# Designing a minibinder for a Thermoprotei RNA-binding protein

The target is an RNA-binding protein from Thermoprotei, possibly a single domain of it: MCESKAILIKNNTEETLLNDVILLEKEGPKYVLYNIEGKKLVLSEEYTLVKIDFLKHTIFFAGHVK

The starting design is an 82-residue minibinder: GEESGAEAVVFRSGGNAFQFILTPSGKMVVKFISDAEYDELADKVSDEIIDKMRDKILEMLPFEEDEVDEMVEEVRARKRAQ

The predicted pose of the binder on its target:
Amino acid sequence: MCESKAILIKNNTEETLLNDVILLEKEGPKYVLYNIEGKKLVLSEEYTLVKIDFLKHTIFFAGHVK
Amino acid sequence: GEESGAEAVVFRSGGNAFQFILTPSGKMVVKFISDAEYDELADKVSDEIIDKMRDKILEMLPFEEDEVDEMVEEVRARKRAQ
Repeated sequence: MCESKAILIKNNTEETLLNDVILLEKEGPKYVLYNIEGKKLVLSEEYTLVKIDFLKHTIFFAGHVK
Repeated sequence: GEESGAEAVVFRSGGNAFQFILTPSGKMVVKFISDAEYDELADKVSDEIIDKMRDKILEMLPFEEDEVDEMVEEVRARKRAQ
């Protein structure tokens, strides 16, 4: 079973954006996540993908890009 | 997929398997796949597409060069063993 949790890192805290993510799309600065239940989450364009951590099964986003 | 002209590779890292798909419009899709799906698809990916996708992954996604190169070598080693 290979699903991940998408987390937003903000002000030294973590917010869960979506559980059980199985698919990530990137088109330009825009990210879209889909989870195993078919839920689609379109992320704000200010969010950037920071890391896909295979060991933690976690996809990290940041809310403010440099 | 249904996207004609899309290019795809399958890679493994950290005990997980992934399919990376680049559409003609420039959209990158990362799909988490099972080991069985990886085993089914890995032998079908050309070395040319692997090289192209390696470069696109490093350009578009926050992977380190050595992480991607390890994924590339793993699938190439598997193909050689077939």

The site includes the target strand from Val21 to Glu27, a hydrophobic patch around target Ile52 and Phe54, and the target's N-terminus. In the starting design, the binder's third strand pairs with that target strand through backbone hydrogen bonds from binder Met28, Val30 and Phe32. Binder Ser13, Phe18 and Phe63 gather around target Phe54.

Every structure and binding effect here comes from computation, and none has been measured. Each variant makes one or two replacements in the binder and is compared with the running best, initially the starting design.

## Variant 1: V30I

Is binding to the target predicted to be preserved with V30I?

Prediction: Yes, essentially preserved.

Binder Val30, in the third strand, makes a backbone hydrogen bond with target Leu24 and packs against it. Isoleucine does both too. The two residues are β-branched and suit a strand, and the extra carbon finds no new partner. The starting design remains the running best.

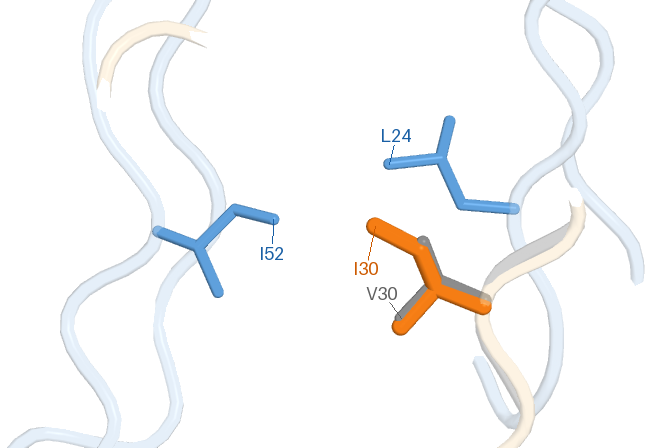
V30I near target Leu24 and Ile52, with the old side chain in gray, the new one in orange and target residues in blue. Throughout, dashed lines are the polar contacts of just the one model drawn; the discussion ignores those that don't recur across predictions.

## Variant 2: E3Y

Does E3Y improve or worsen predicted binding?

Prediction: It improves it.

Binder Glu3, in the N-terminal loop, has no lasting contact with the target. Tyrosine hydrogen-bonds to target Glu25, and binder Ser25 gains a hydrogen bond to target Glu27. Trading a negative charge for a hydrogen-bond donor plausibly suits this acidic stretch. E3Y is carried forward.

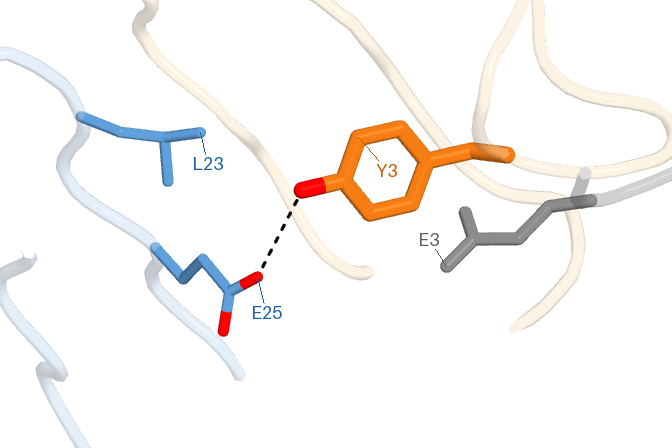
E3Y beside target Leu23 and Glu25.

## Variant 3: G14A and P62K

In which direction do G14A and P62K push predicted binding?

Prediction: Downward.

Binder Gly14 only grazes target Phe54 and Leu55, whereas alanine packs on both. In another binder loop, Lys62 keeps the proline's contacts with target Leu49 and Val50. Elsewhere, binder Lys27 loses its salt bridge to target Glu25, and binder Phe32 leaves target Ile59. Altered loop geometry may be responsible, but the two replacements cannot be separated. Neither is kept.

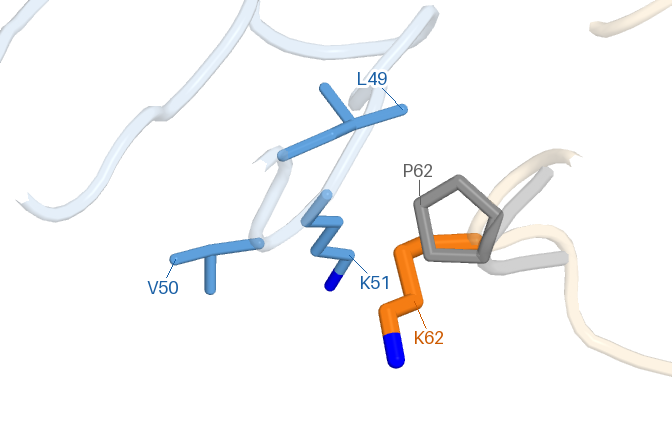
P62K with target Leu49, Val50 and Lys51.

## Variant 4: F32P

We need a binder predicted to be at least as good as the running best. Does F32P clear that bar?

Prediction: No, it falls short.

Binder Phe32, in the third strand, packs on target Cys2, Ser4, Ile22 and Ile59, and its backbone hydrogen-bonds with Ile22. Proline retains only the packing on Cys2 and Ile22. With no backbone NH and a much smaller ring, it probably harms both strand pairing and burial. Phe32 stays.

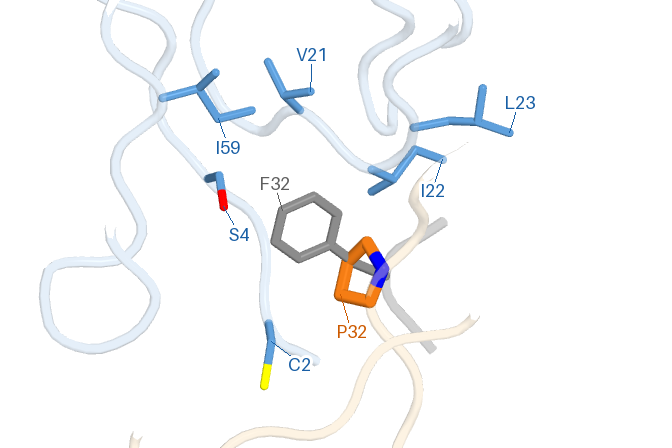
F32P among target residues including Cys2, Ser4, Ile22 and Ile59.

## Variant 5: K27Q

Is K27Q expected to weaken binding?

Prediction: Yes, greatly.

Binder Lys27, in the third strand, lies against target Glu25 and Glu27 and forms a salt bridge with Glu25. With glutamine, the binder cannot be placed reliably on the target, so there are no new contacts to read. The likely cause is the loss of a positive charge beside two acidic residues. Lys27 stays.

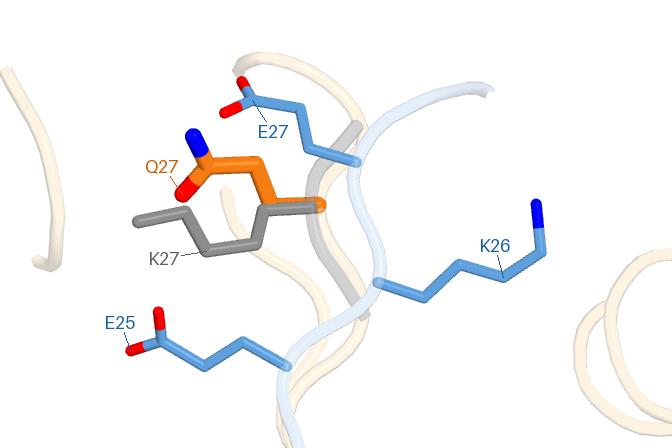
K27Q, laid onto the earlier design's pose, by target Glu25, Lys26 and Glu27.

## Variant 6: V29N and M60R

Does predicted binding survive V29N together with M60R?

Prediction: No, it is sharply reduced.

Binder Val29 packs on target Leu23 and Glu25, while binder Met60, in the second helix, brushes target Lys26. The variant yields no trustworthy complex. Asparagine is polar and a poorer strand former than valine, and arginine would put a positive charge near a lysine. Either could matter, and both are dropped.

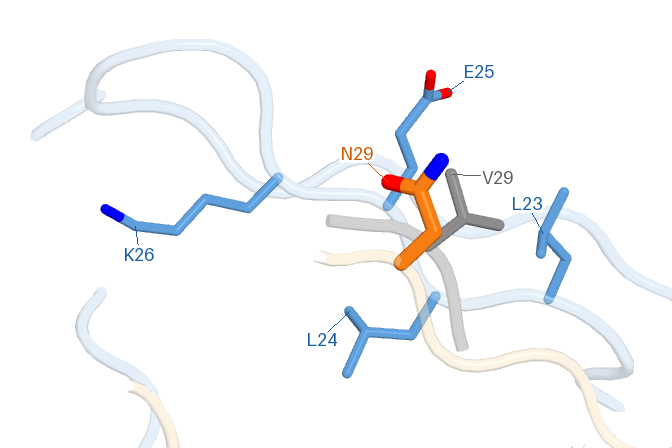
V29N along target residues Leu23 to Lys26.

## Variant 7: M28R and P62Y

Do M28R and P62Y make predicted binding better or worse?

Prediction: Neither; the pair looks neutral.

Binder residue 28 hydrogen-bonds to target Lys26 through its backbone, which arginine does just as methionine did. Binder Tyr62 keeps the contact with target Leu49 but not Val50. Gains elsewhere, such as binder Val30 on target Ile52, may offset losses, such as binder Phe63 leaving that same residue. The running best is unchanged.

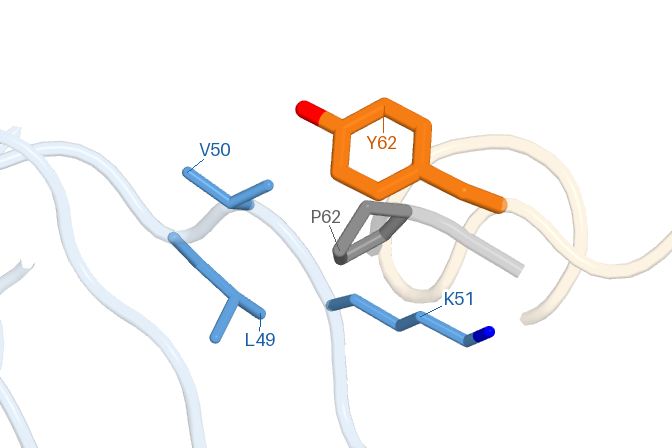
P62Y next to target Leu49, Val50 and Lys51.

## Variant 8: S25R and L61D

Which way do S25R and L61D move predicted binding?

Prediction: Steeply downward.

In the running best, binder Ser25 hydrogen-bonds to target Glu27, and binder Leu61 lightly touches target Lys26 and Leu49. No dependable binding arrangement emerges for the variant. Arginine may be too bulky for its loop, or aspartate may be costly where a hydrophobic residue sat, but this pair cannot tell us which. Neither is retained.

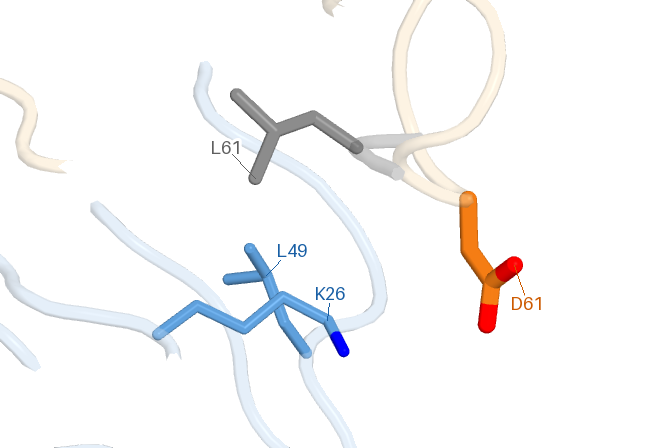
L61D, laid onto the earlier design's pose, near target Lys26 and Leu49.

## Variant 9: F18M

Is F18M predicted to bind at least as well as the running best?

Prediction: Yes, and it surpasses it.

Binder residue 18, in the second strand, packs on target Phe54 as either phenylalanine or methionine. With methionine, binder Asn16 also packs on Phe54, and binder Phe32 reaches target Ile52. A slimmer, flexible side chain may let its neighbours settle closer to the hydrophobic patch. F18M joins E3Y in the running best.

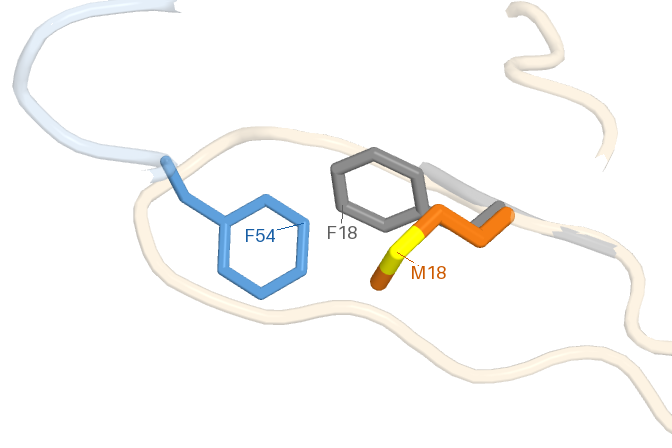
F18M against target Phe54.

## Variant 10: V30I and F32Y

Do V30I and F32Y weaken predicted binding?

Prediction: No, they strengthen it.

Binder Tyr32 keeps the backbone bond to target Ile22 and adds a hydrogen bond to target Ser4, a partner suited to its hydroxyl. It still packs on target Cys2 and Ile22, and trades Ile52 and Ile59 for Met1, Glu3 and Phe54. Binder Ile30 keeps its backbone bond to target Leu24 but no longer packs there.

Since V30I alone looked neutral, tyrosine is the likelier contributor, although that test used an earlier design and F32Y is never tried alone. Both replacements are carried forward.

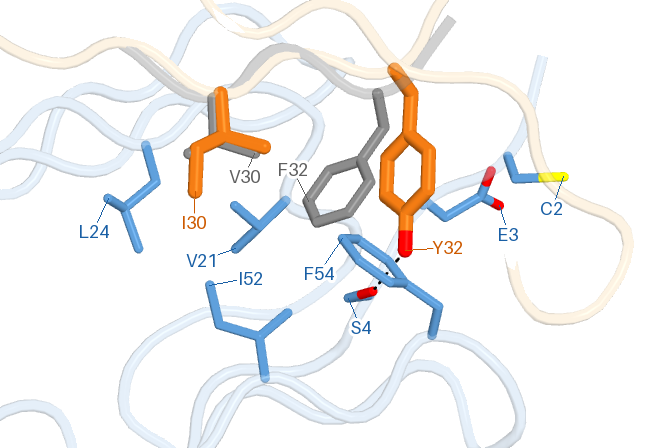
F32Y and V30I with target residues including Cys2, Ser4, Leu24 and Phe54.

## Variant 11: M18F and P62Q

Is predicted binding preserved with M18F and P62Q?

Prediction: No, it is much reduced.

Binder Phe18 still packs on target Phe54, and binder Gln62 on target Leu49 and Val50. However, binder Asn16 loses its hydrogen bond to the Phe54 backbone, and binder Tyr32 leaves target Met1 and Phe54. Restoring the ring undoes an earlier gain and may crowd this cluster, though losing the proline could contribute too. Both replacements are discarded.

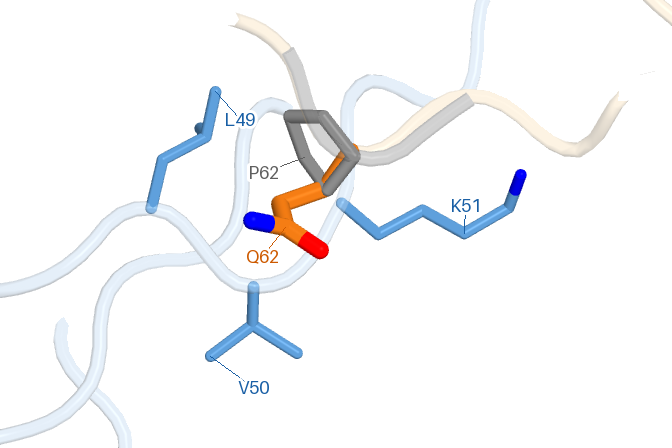
P62Q alongside target Leu49, Val50 and Lys51.

## Variant 12: F20D and K27M

Do F20D and K27M improve or worsen predicted binding?

Prediction: They worsen it considerably.

Binder Phe20, in the second strand, has only marginal contact with target Phe54, while binder Lys27 makes the salt bridge to target Glu25. The modelled variant has no convincing position on the target. Methionine removes the positive charge, as glutamine did, and aspartate in place of an aromatic residue may also disturb the binder's fold. Neither is kept.

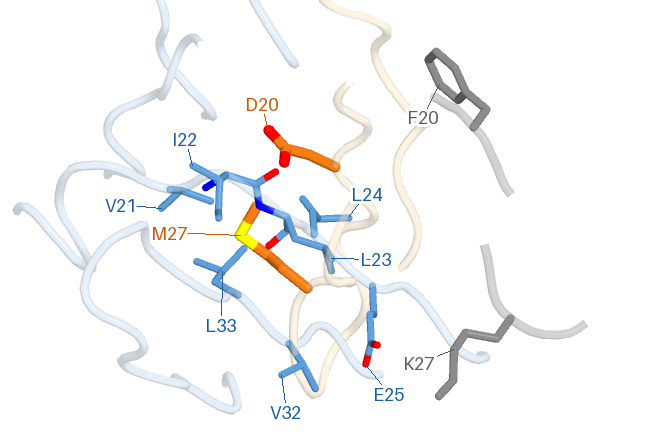
K27M and F20D, laid onto the earlier design's pose, with target residues Val21 to Glu25, Val32 and Leu33.

## Variant 13: K27H and I30M

In which direction do K27H and I30M shift predicted binding?

Prediction: Far downward.

Binder His27, probably mostly uncharged, makes a hydrogen bond to target Glu25 in place of the salt bridge. Binder Tyr3 and Ser25 lose their bonds to target Glu25 and Glu27. Binder Met30 keeps its backbone bond and adds packing on target Ile52 and Phe54. The result again fits a need for charge at position 27, though a cost from methionine is not excluded. The running best stands.

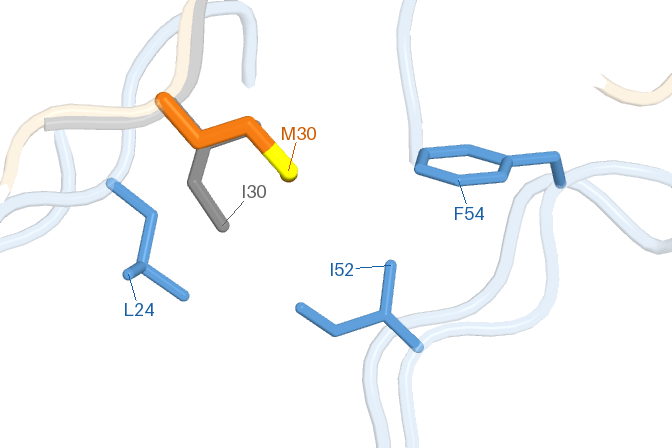
I30M with target Leu24, Ile52 and Phe54.

## Variant 14: M18K

Does M18K meet the bar set by the running best for predicted binding?

Prediction: Yes, it roughly matches it.

Binder Lys18 packs on target Phe54 as methionine did, presumably through its aliphatic stem. Binder Phe20 and Ile30 gain packing on Phe54, while binder Ser13 loses it. This supports the idea that a long, flexible chain suits position 18, even with a charged tip. With no clear gain, Met18 stays.

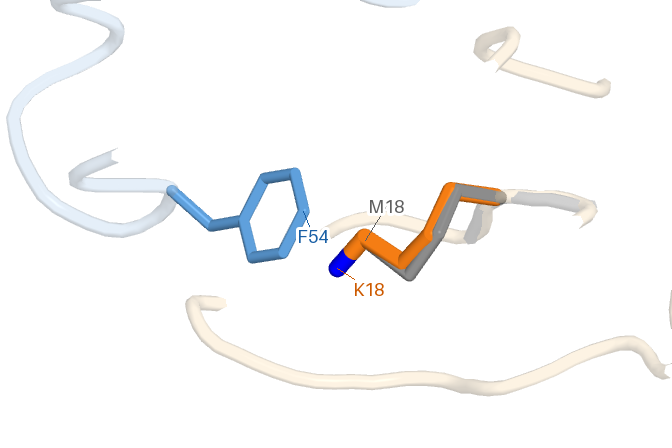
M18K beside target Phe54.

## Variant 15: N16G

Does N16G weaken predicted binding?

Prediction: Yes, severely.

Binder Asn16, in the second strand, packs on target Cys2 and His57 and hydrogen-bonds to His57 and the backbone of target Phe54. Glycine leaves only a faint touch on Phe54. The more distant salt bridge from binder Lys27 to target Glu25 also disappears. Removing the side chain probably leaves a gap and may loosen the strand. Asn16 stays.

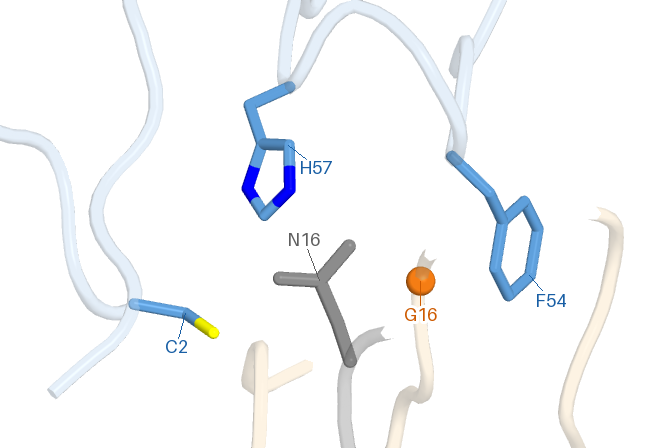
N16G near target Cys2, Phe54 and His57.

## Variant 16: M28N and E67L

Is binding expected to hold up with M28N and E67L?

Prediction: No, it drops a long way.

Binder Asn28 preserves the backbone bond with target Lys26. In the binder's third helix, Glu67 forms a salt bridge with target Lys51, which leucine gives up for packing on target Phe54. Binder Tyr32 meanwhile loses contact with Phe54. The missing salt bridge is a plausible cause, but asparagine could also destabilize the pairing strand. Neither replacement is kept.

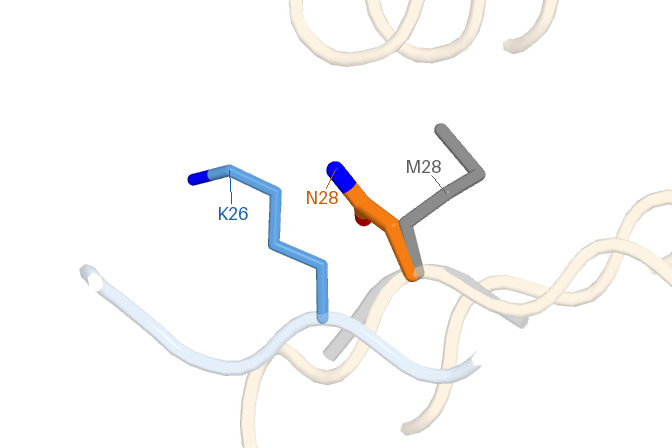
M28N opposite target Lys26.

## Variant 17: Y32P

Does Y32P help or hurt predicted binding?

Prediction: It hurts it badly.

Proline at binder position 32 again packs only on target Cys2 and Ile22. The backbone bond to Ile22, the hydrogen bond to target Ser4 and the packing on target Met1, Glu3 and Phe54 all vanish. As with F32P, the position appears to need a large side chain and a backbone able to pair. Tyr32 stays.

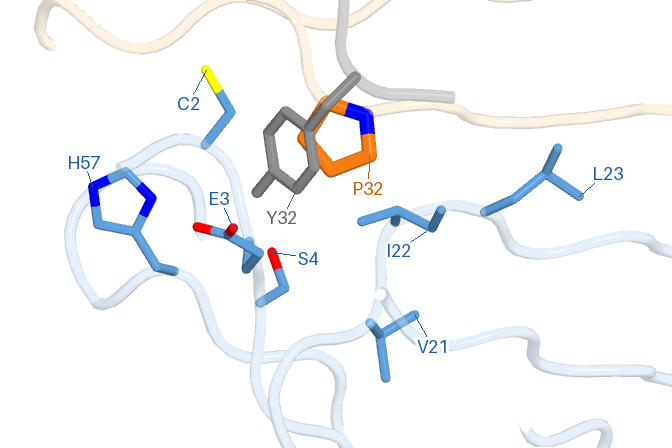
Y32P among target residues including Cys2, Glu3, Ser4 and Ile22.

## Variant 18: N16L

Where does N16L take predicted binding?

Prediction: Nowhere; it stays about level.

Binder Leu16 lacks the asparagine's hydrogen bonds but packs on target Cys2, Phe54 and His57. Set beside the glycine result, this suggests that filling the space matters most, and that hydrophobic packing can stand in for the polar bonds. The running best keeps Asn16.

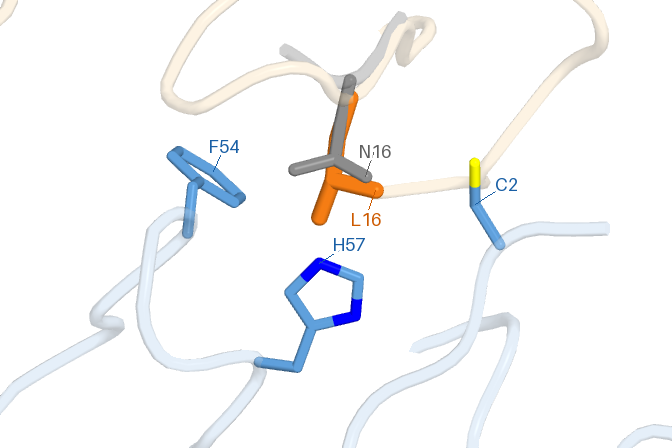
N16L with target Cys2, Phe54 and His57.

## Variant 19: F63L

Is F63L predicted to be at least as good a binder as the running best?

Prediction: Yes, it is about equal.

Binder residue 63, in a loop, packs on target Ile52 and Phe54 as either phenylalanine or leucine. A sizeable hydrophobic side chain seems sufficient here, with no need for an aromatic ring. F63L offers no clear advantage and is not adopted.

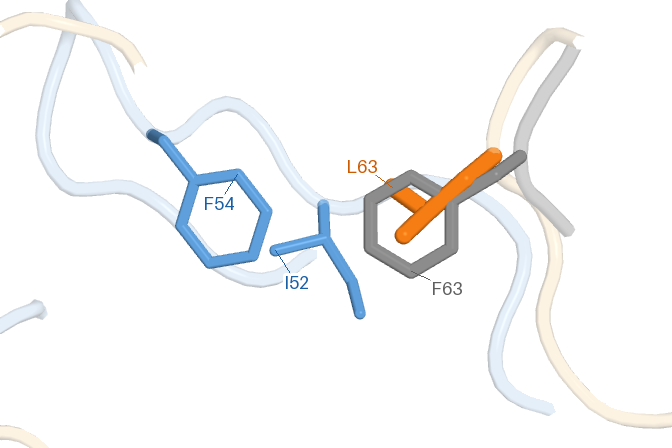
F63L against target Ile52 and Phe54.

## The final design

The best design overall comes from variant 10 and carries E3Y, F18M, V30I and F32Y. It is predicted to bind far better than the starting design, and its interface is modelled with confidence.

Its sequence is: GEYSGAEAVVFRSGGNAMQFILTPSGKMVIKYISDAEYDELADKVSDEIIDKMRDKILEMLPFEEDEVDEMVEEVRARKRAQ

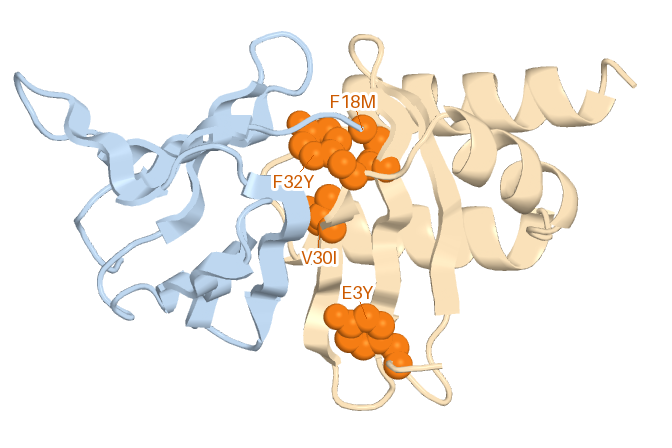
The whole final complex, with the target in pale blue, the binder in pale orange and the side chains that differ from the start as orange spheres.

## What this target wants from a binder

The predictions favor a binder strand that pairs with target Ile22, Leu24 and Lys26 through binder positions 32, 30 and 28. Position 32 does best with a large aromatic residue, probably tyrosine for its bond to target Ser4. Valine and isoleucine both serve at position 30.

Beside target Glu25 and Glu27, the predictions favor lysine at binder position 27, supported by hydrogen bonds from binder Tyr3 and Ser25. Around target Phe54, they favor a space-filling asparagine or leucine at binder position 16, a flexible methionine or lysine at 18, and phenylalanine or leucine at 63. Binder Val29 and Glu67 are reasonable to retain, although each is replaced only as part of a pair.

The changes to avoid, on these predictions, are proline at binder position 32, glycine at 16 and loss of the positive charge at 27. Added hydrophobic contact is no guarantee of progress, since the variants that gain it while losing a salt bridge are predicted to bind less well.